Student: The site on this target, a YdhG-like domain-containing protein from Pseudomonadota, centres on a leucine at the end of a helix. How does the minibinder meet it?

The target is: MKPFLNTTVKAVFDEYPPEIRRKMLVLREAIFAVAASEGVGQLEETLKWGEPAYITAETGCGSTIRMAWKKDKPAQYAMYFICTTNLVETFRTLFPYQFKYEGNRAIVFQETEDVDMDSLSICIAAALTYHRNKGRKQP

The starting binder is: QDEDSSDEEFDRHIEAAAEKIAEHPDLSAETYRRNLRRLAARNPQYRYLIRKVLRRVAREFAARQ

Computed backbone of the complex, before any changes:
Amino acid sequence: MKPFLNTTVKAVFDEYPPEIRRKMLVLREAIFAVAASEGVGQLEETLKWGEPAYITAETGCGSTIRMAWKKDKPAQYAMYFICTTNLVETFRTLFPYQFKYEGNRAIVFQETEDVDMDSLSICIAAALTYHRNKGRKQP
Amino acid sequence: QDEDSSDEEFDRHIEAAAEKIAEHPDLSAETYRRNLRRLAARNPQYRYLIRKVLRRVAREFAARQ
Repeated sequence: MKPFLNTTVKAVFDEYPPEIRRKMLVLREAIFAVAASEGVGQLEETLKWGEPAYITAETGCGSTIRMAWKKDKPAQYAMYFICTTNLVETFRTLFPYQFKYEGNRAIVFQETEDVDMDSLSICIAAALTYHRNKGRKQP
Repeated sequence: QDEDSSDEEFDRHIEAAAEKIAEHPDLSAETYRRNLRRLAARNPQYRYLIRKVLRRVAREFAARQ
């Protein structure tokens, strides 16, 4: 498991219900694994609006990913993407039955369901390489 | 030349994916095809991603045969 270097992020994970924490740690591991395989540099793990956020601070080549759990919907958790990238609209089109979506900003998971991790890893990679793929001029 | 940029291969993969989508009662193959083509036209930066996903769907569909 990737160690927590940011103790304020660790504290947020420690406050999640045990089953939610376990599920969200799986997503966290996938974010770091995809970041490594895509060569996007070291991720910055921090909080945005009190929620875990993953930023390609070293390279700048991706778009920020956030994760969240809310007490008023205790059986679900979510991964959030920057809406101006059109990433969620793109994922909804590509994966119309694999995930549930909220607006143009989130993939929503139920605690009791298995996550299609292969499809999700594709989504994570698209976010983490967003600027690298956004029509950038070639060297 | 380039197999990753072939419009004919892209269209074949869209049709294969649309057939799989039609297995789901809440989804329309026609709408799925239209949305993918619109996505690719409006978001050329995601054409690589569309191709990657469609190739995976095509492999899964072939394996079920």

Tutor: Every structure here is predicted, and each effect on binding is computed rather than measured. That leucine, target L94, meets L49, I50 and V53 of the binder's helix 3. Binder I21, H24, L27 and Y32 gather around the target's P96–Y97 loop, while binder Y46 hydrogen-bonds to the backbone of target T85. Each round edits the best binder so far, the parent.

Student: What do Q45N and L49F do in helix 3?

Tutor: The predicted effect is strongly negative. Binder Q45 lay against target K134, and L49 against target L94 and A126; now the binder cannot be placed reliably. Phenylalanine may be too bulky there, though the shorter asparagine could also matter.

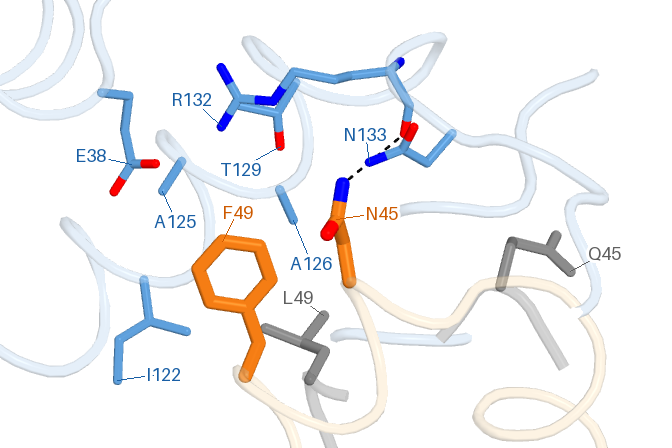
L49F and Q45N near target I122, A126 and N133, with old side chains gray, new ones orange and target residues blue. In every panel, a dashed line is a polar contact in that particular model; the discussion ignores those that don't recur across predictions.

Student: And E3D and I21V in helix 1, with Q45H?

Tutor: This is a better predicted binder, and it becomes the parent. Position 3 stays off the target, valine touches target Y97 more lightly than isoleucine did and grazes P96, and histidine keeps the contact with target K134. These contacts don't explain the gain.

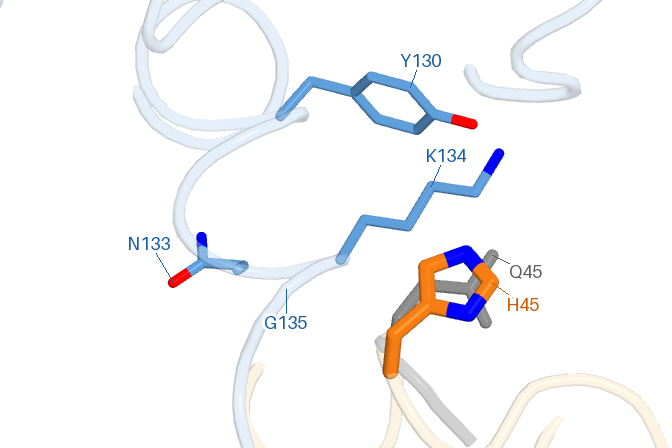
Q45H beside target N133 and K134.

Student: What about R56L and V57L in helix 3?

Tutor: The modelled interface improves, so both are kept. Position 56 gives up a salt bridge to target D118 and rests against D118 and S119, while 57 now just reaches target Y97 and Q98. Binder Y32 also gains a hydrogen bond to the backbone of target L94. More nonpolar surface may suit this edge, but neither edit can be credited alone.

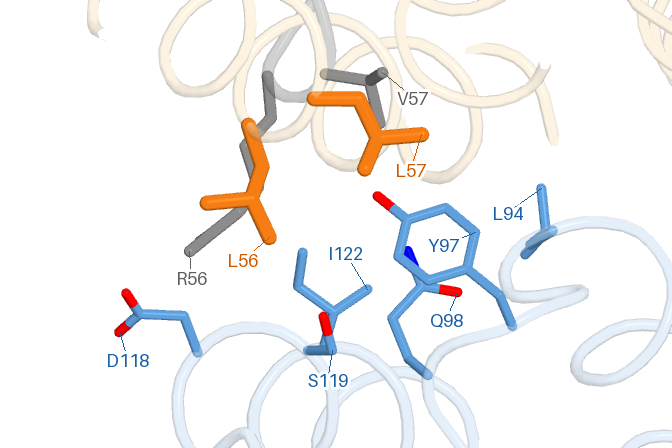
R56L and V57L near target Y97, Q98, D118 and S119.

Student: Suppose H45Q restores the glutamine?

Tutor: The prediction is essentially unchanged, and the parent keeps histidine. Glutamine still lies against target K134, though it loses N133. Either polar side chain seems adequate.

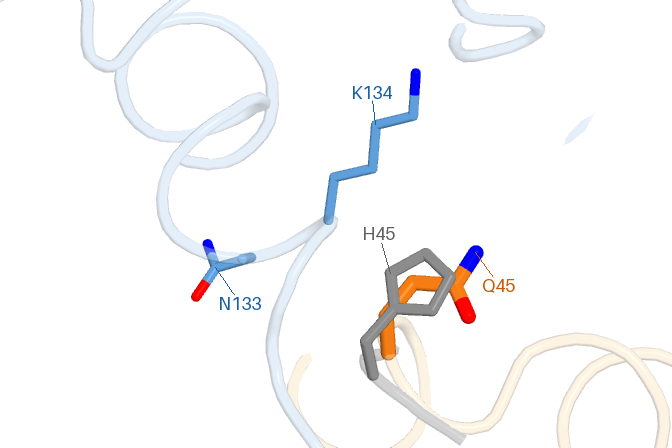
H45Q beside target N133 and K134.

Student: How do V53I, L56V and L57I fare?

Tutor: They come out far behind in the prediction. Binder V53 sat among target L94, F95 and I122, with L56 and L57 at the rim; now no dependable complex emerges. Isoleucine may crowd position 53, and the added beta-branched residues may weaken helix 3.

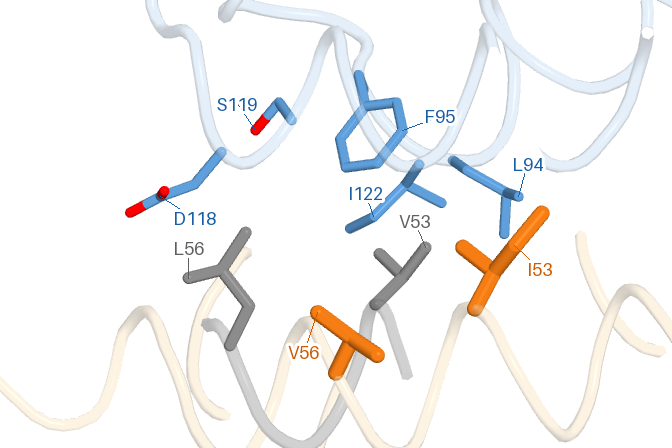
V53I and L56V near target L94, F95, S119 and I122.

Student: Then P44Y, Y46A and L56K, in the same helix?

Tutor: That design is less likely to bind, by the model. The binder shifts, Y44 finds target R136, and K56 adds a hydrogen bond to target S119. Alanine, however, loses the tyrosine's contact with target T90, which may outweigh those additions.

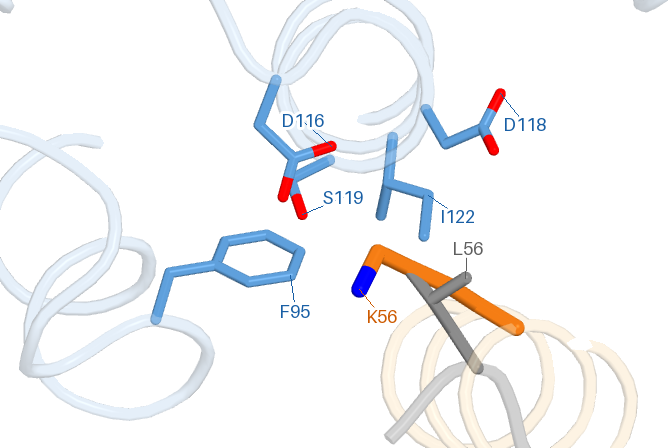
L56K near target D118, S119 and I122.

Student: What happens with L27F, in the loop after helix 1, and L49P?

Tutor: The modelled interface deteriorates sharply. Position 49 loses target L94, I122 and A126, position 27 keeps target Y97 but loses P96, and the binder moves. Proline lacks the backbone NH a helix needs, making it the likelier cause.

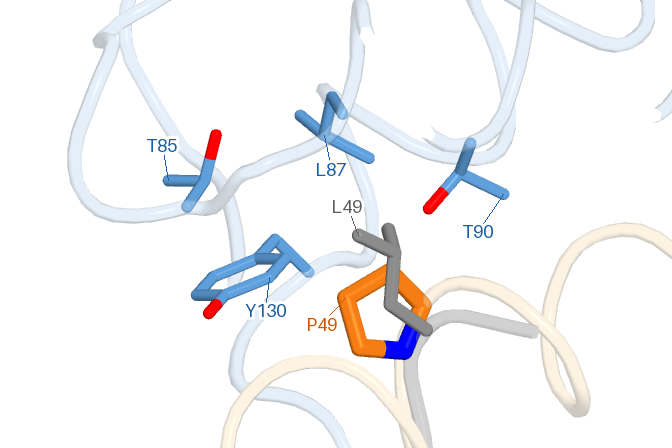
L49P near target L87, T90 and Y130, with the old binder laid onto the new pose.

Student: And K20W, L39F and H45E, one in each helix?

Tutor: They give a much poorer predicted binder. Tryptophan covers target Y97 more than lysine did, but position 39 trades target L94 for T93, and glutamate loses target K134 despite their opposite charges. Binder E60 also nears target D118, a possible repulsion. The blame cannot be divided.

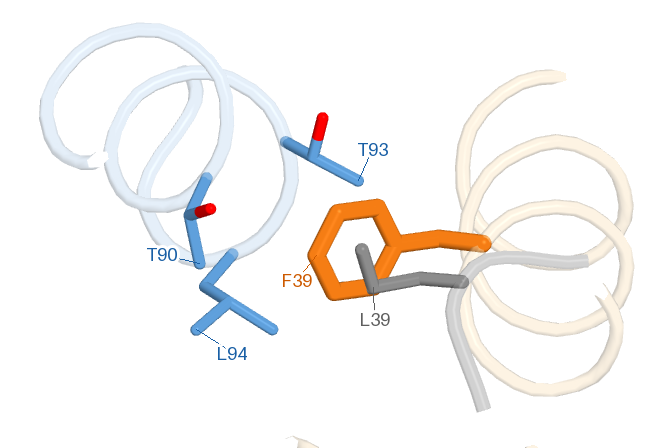
L39F beside target T90, T93 and L94.

Student: What of Y46H with L57V?

Tutor: The predicted effect is negative. Histidine adds a hydrogen bond to target T90, but valine no longer reaches the target. The binder also shifts, taking Y32 off target P96 and L39 off target L94. The new bond apparently cannot repay the lost packing.

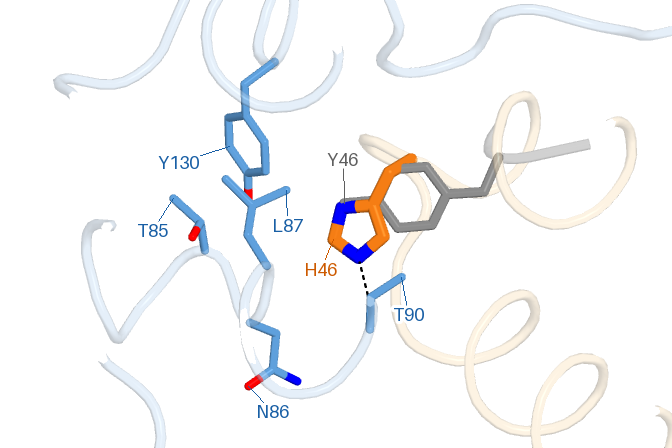
Y46H among target T85, L87, T90 and Y130.

Student: What does L36V do alone, in helix 2?

Tutor: It comes out far ahead in the prediction and becomes the parent. Leucine only skimmed target T93 and L94, whereas valine settles against L94. Binder L39 regains target T93, and Y46 recovers target L87 and its bond to the T85 backbone, although some contacts with target I122 and N133 go. The shorter side chain probably lets the helices seat better.

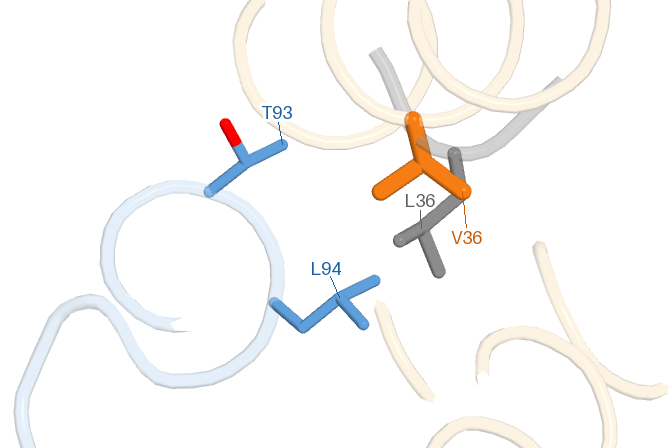
L36V beside target T93 and L94.

Student: How about A16L in helix 1 and Y48G in helix 3?

Tutor: The predicted effect is neutral, so the parent stays. Position 16 remains off the interface, and glycine loses the tyrosine's packing and hydrogen bond with target N133. That contact looks dispensable.

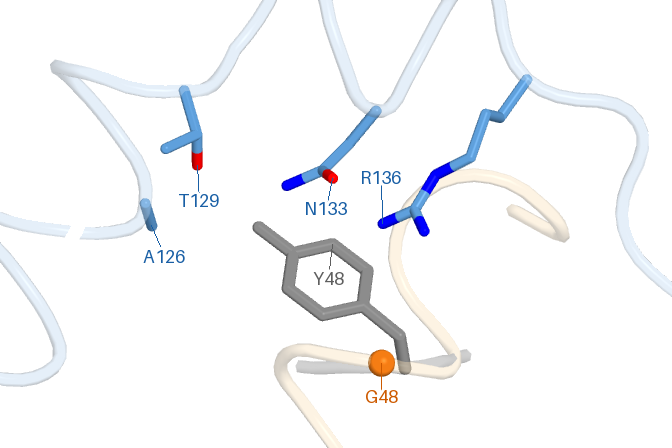
Y48G near target T129 and N133.

Student: And Y32D in helix 2, with H45D and I50V?

Tutor: By the model, binding becomes far less likely. Binder Y32 covered target L94 and P96, I50 met L94, and H45 met target K134; the variant has no trustworthy placement. Aspartate beside a nonpolar patch is plausibly costly, but any of these edits could contribute.

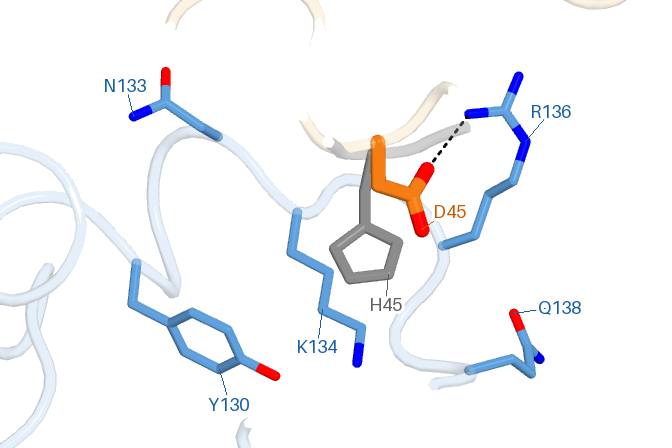
H45D near target N133, K134 and R136.

Student: What follows from H24F and L27Y in the loop, plus L56I?

Tutor: A far poorer predicted binder results. Both loop positions keep their contacts at target P96–Y97, and Y27 even adds a hydrogen bond to the P96 backbone. Position 56 retains only its faint touch on target I122, and binder V36 leaves target L94. Perhaps changes at the rim unseat the centre.

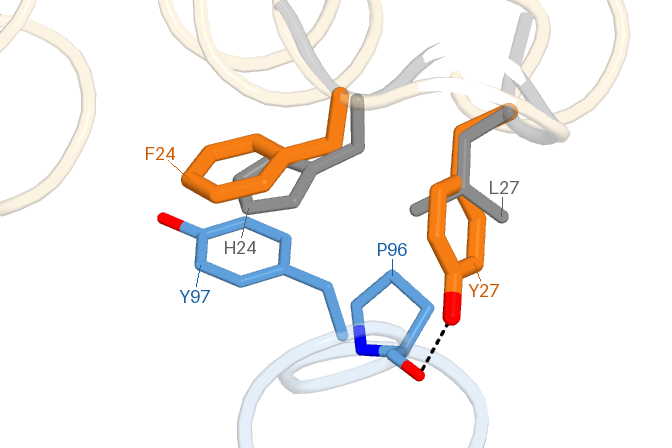
L27Y and H24F beside target P96 and Y97.

Student: What about Y32F and L49A?

Tutor: The modelled interface deteriorates badly, with no credible arrangement left. Phenylalanine lacks the hydroxyl for bonding to the backbone of target L94, and alanine is probably too short to span target L94 and A126. This round cannot separate the losses.

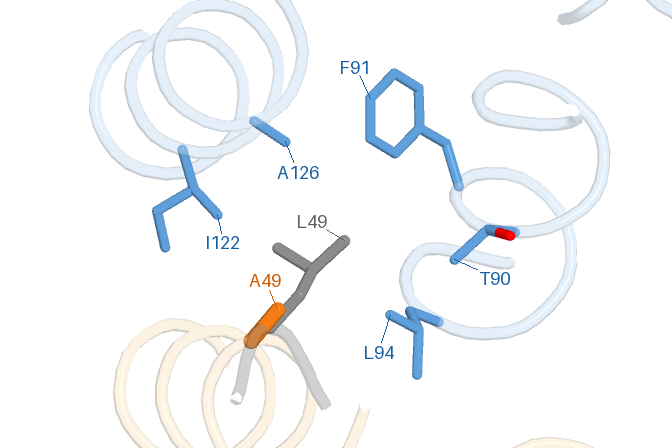
L49A near target L94, I122 and A126, with the variant laid onto the parent's pose.

Student: And I14L in helix 1, with L27G?

Tutor: They come out about level in the prediction and are not kept. Position 14 has no lasting contact either way. Glycine gives up most of the leucine's packing on target P96 and Y97, but binder D26 now meets Y97 and bonds to it through its own backbone, which may compensate.

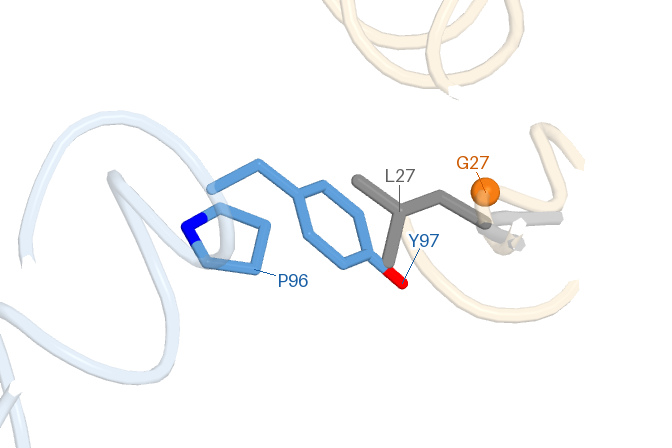
L27G beside target P96 and Y97.

Student: How do H24W, Y48H and L57V do?

Tutor: Their predicted effect is large and negative. Tryptophan stays on target Y97, valine still grazes target Y97 and Q98, and histidine loses target N133. Since the Y48G design lost N133 without cost, the contacts leave this result unexplained.

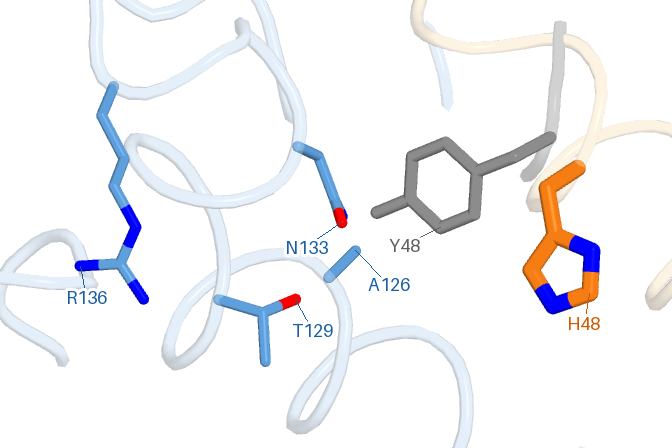
Y48H near target T129 and N133.

Student: Which design is best overall?

Tutor: The one carrying E3D, I21V, L36V, Q45H, R56L and V57L. It is a far better predicted binder than the start, with a confidently modelled interface.

Its sequence is: QDDDSSDEEFDRHIEAAAEKVAEHPDLSAETYRRNVRRLAARNPHYRYLIRKVLRLLAREFAARQ

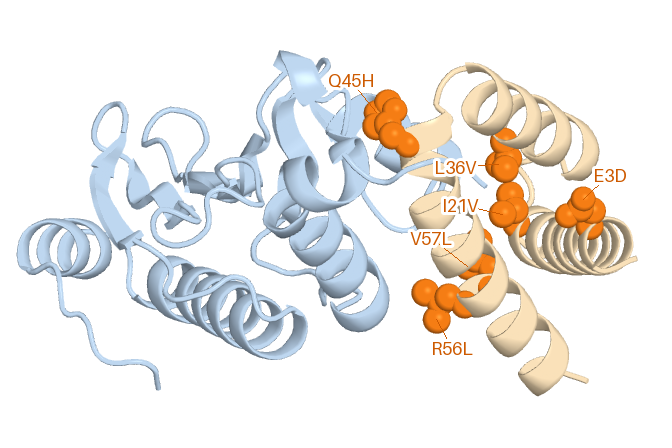
The whole final complex, with the target pale blue, the binder pale orange and side chains that differ from the start as orange spheres.

Student: So what does this target want from a binder?

Tutor: The predictions favor a snug nonpolar cluster around target L94, made by binder V36, L39, L49, I50 and V53. The clearest evidence is for valine over leucine at 36, where a lone edit brings a large predicted gain. They also favor tyrosines at binder positions 32 and 46, which combine ring packing with hydrogen bonds to the target's backbone.

At the binder's rim, V21, H24 and L27 cover target P96–Y97, histidine or glutamine serves at 45, and leucines at 56 and 57 are favored as a pair. The side chains at 27 and 48 appear expendable.

The warnings come from combined edits, so they are less certain. The predictions disfavor resizing binder L49 or making it proline, replacing Y32 or Y46, putting acids at 45, adding beta-branched residues late in helix 3, and placing larger aromatics at 24, 27 or 39. An extra hydrogen bond is not expected to rescue a design whose central packing is disturbed.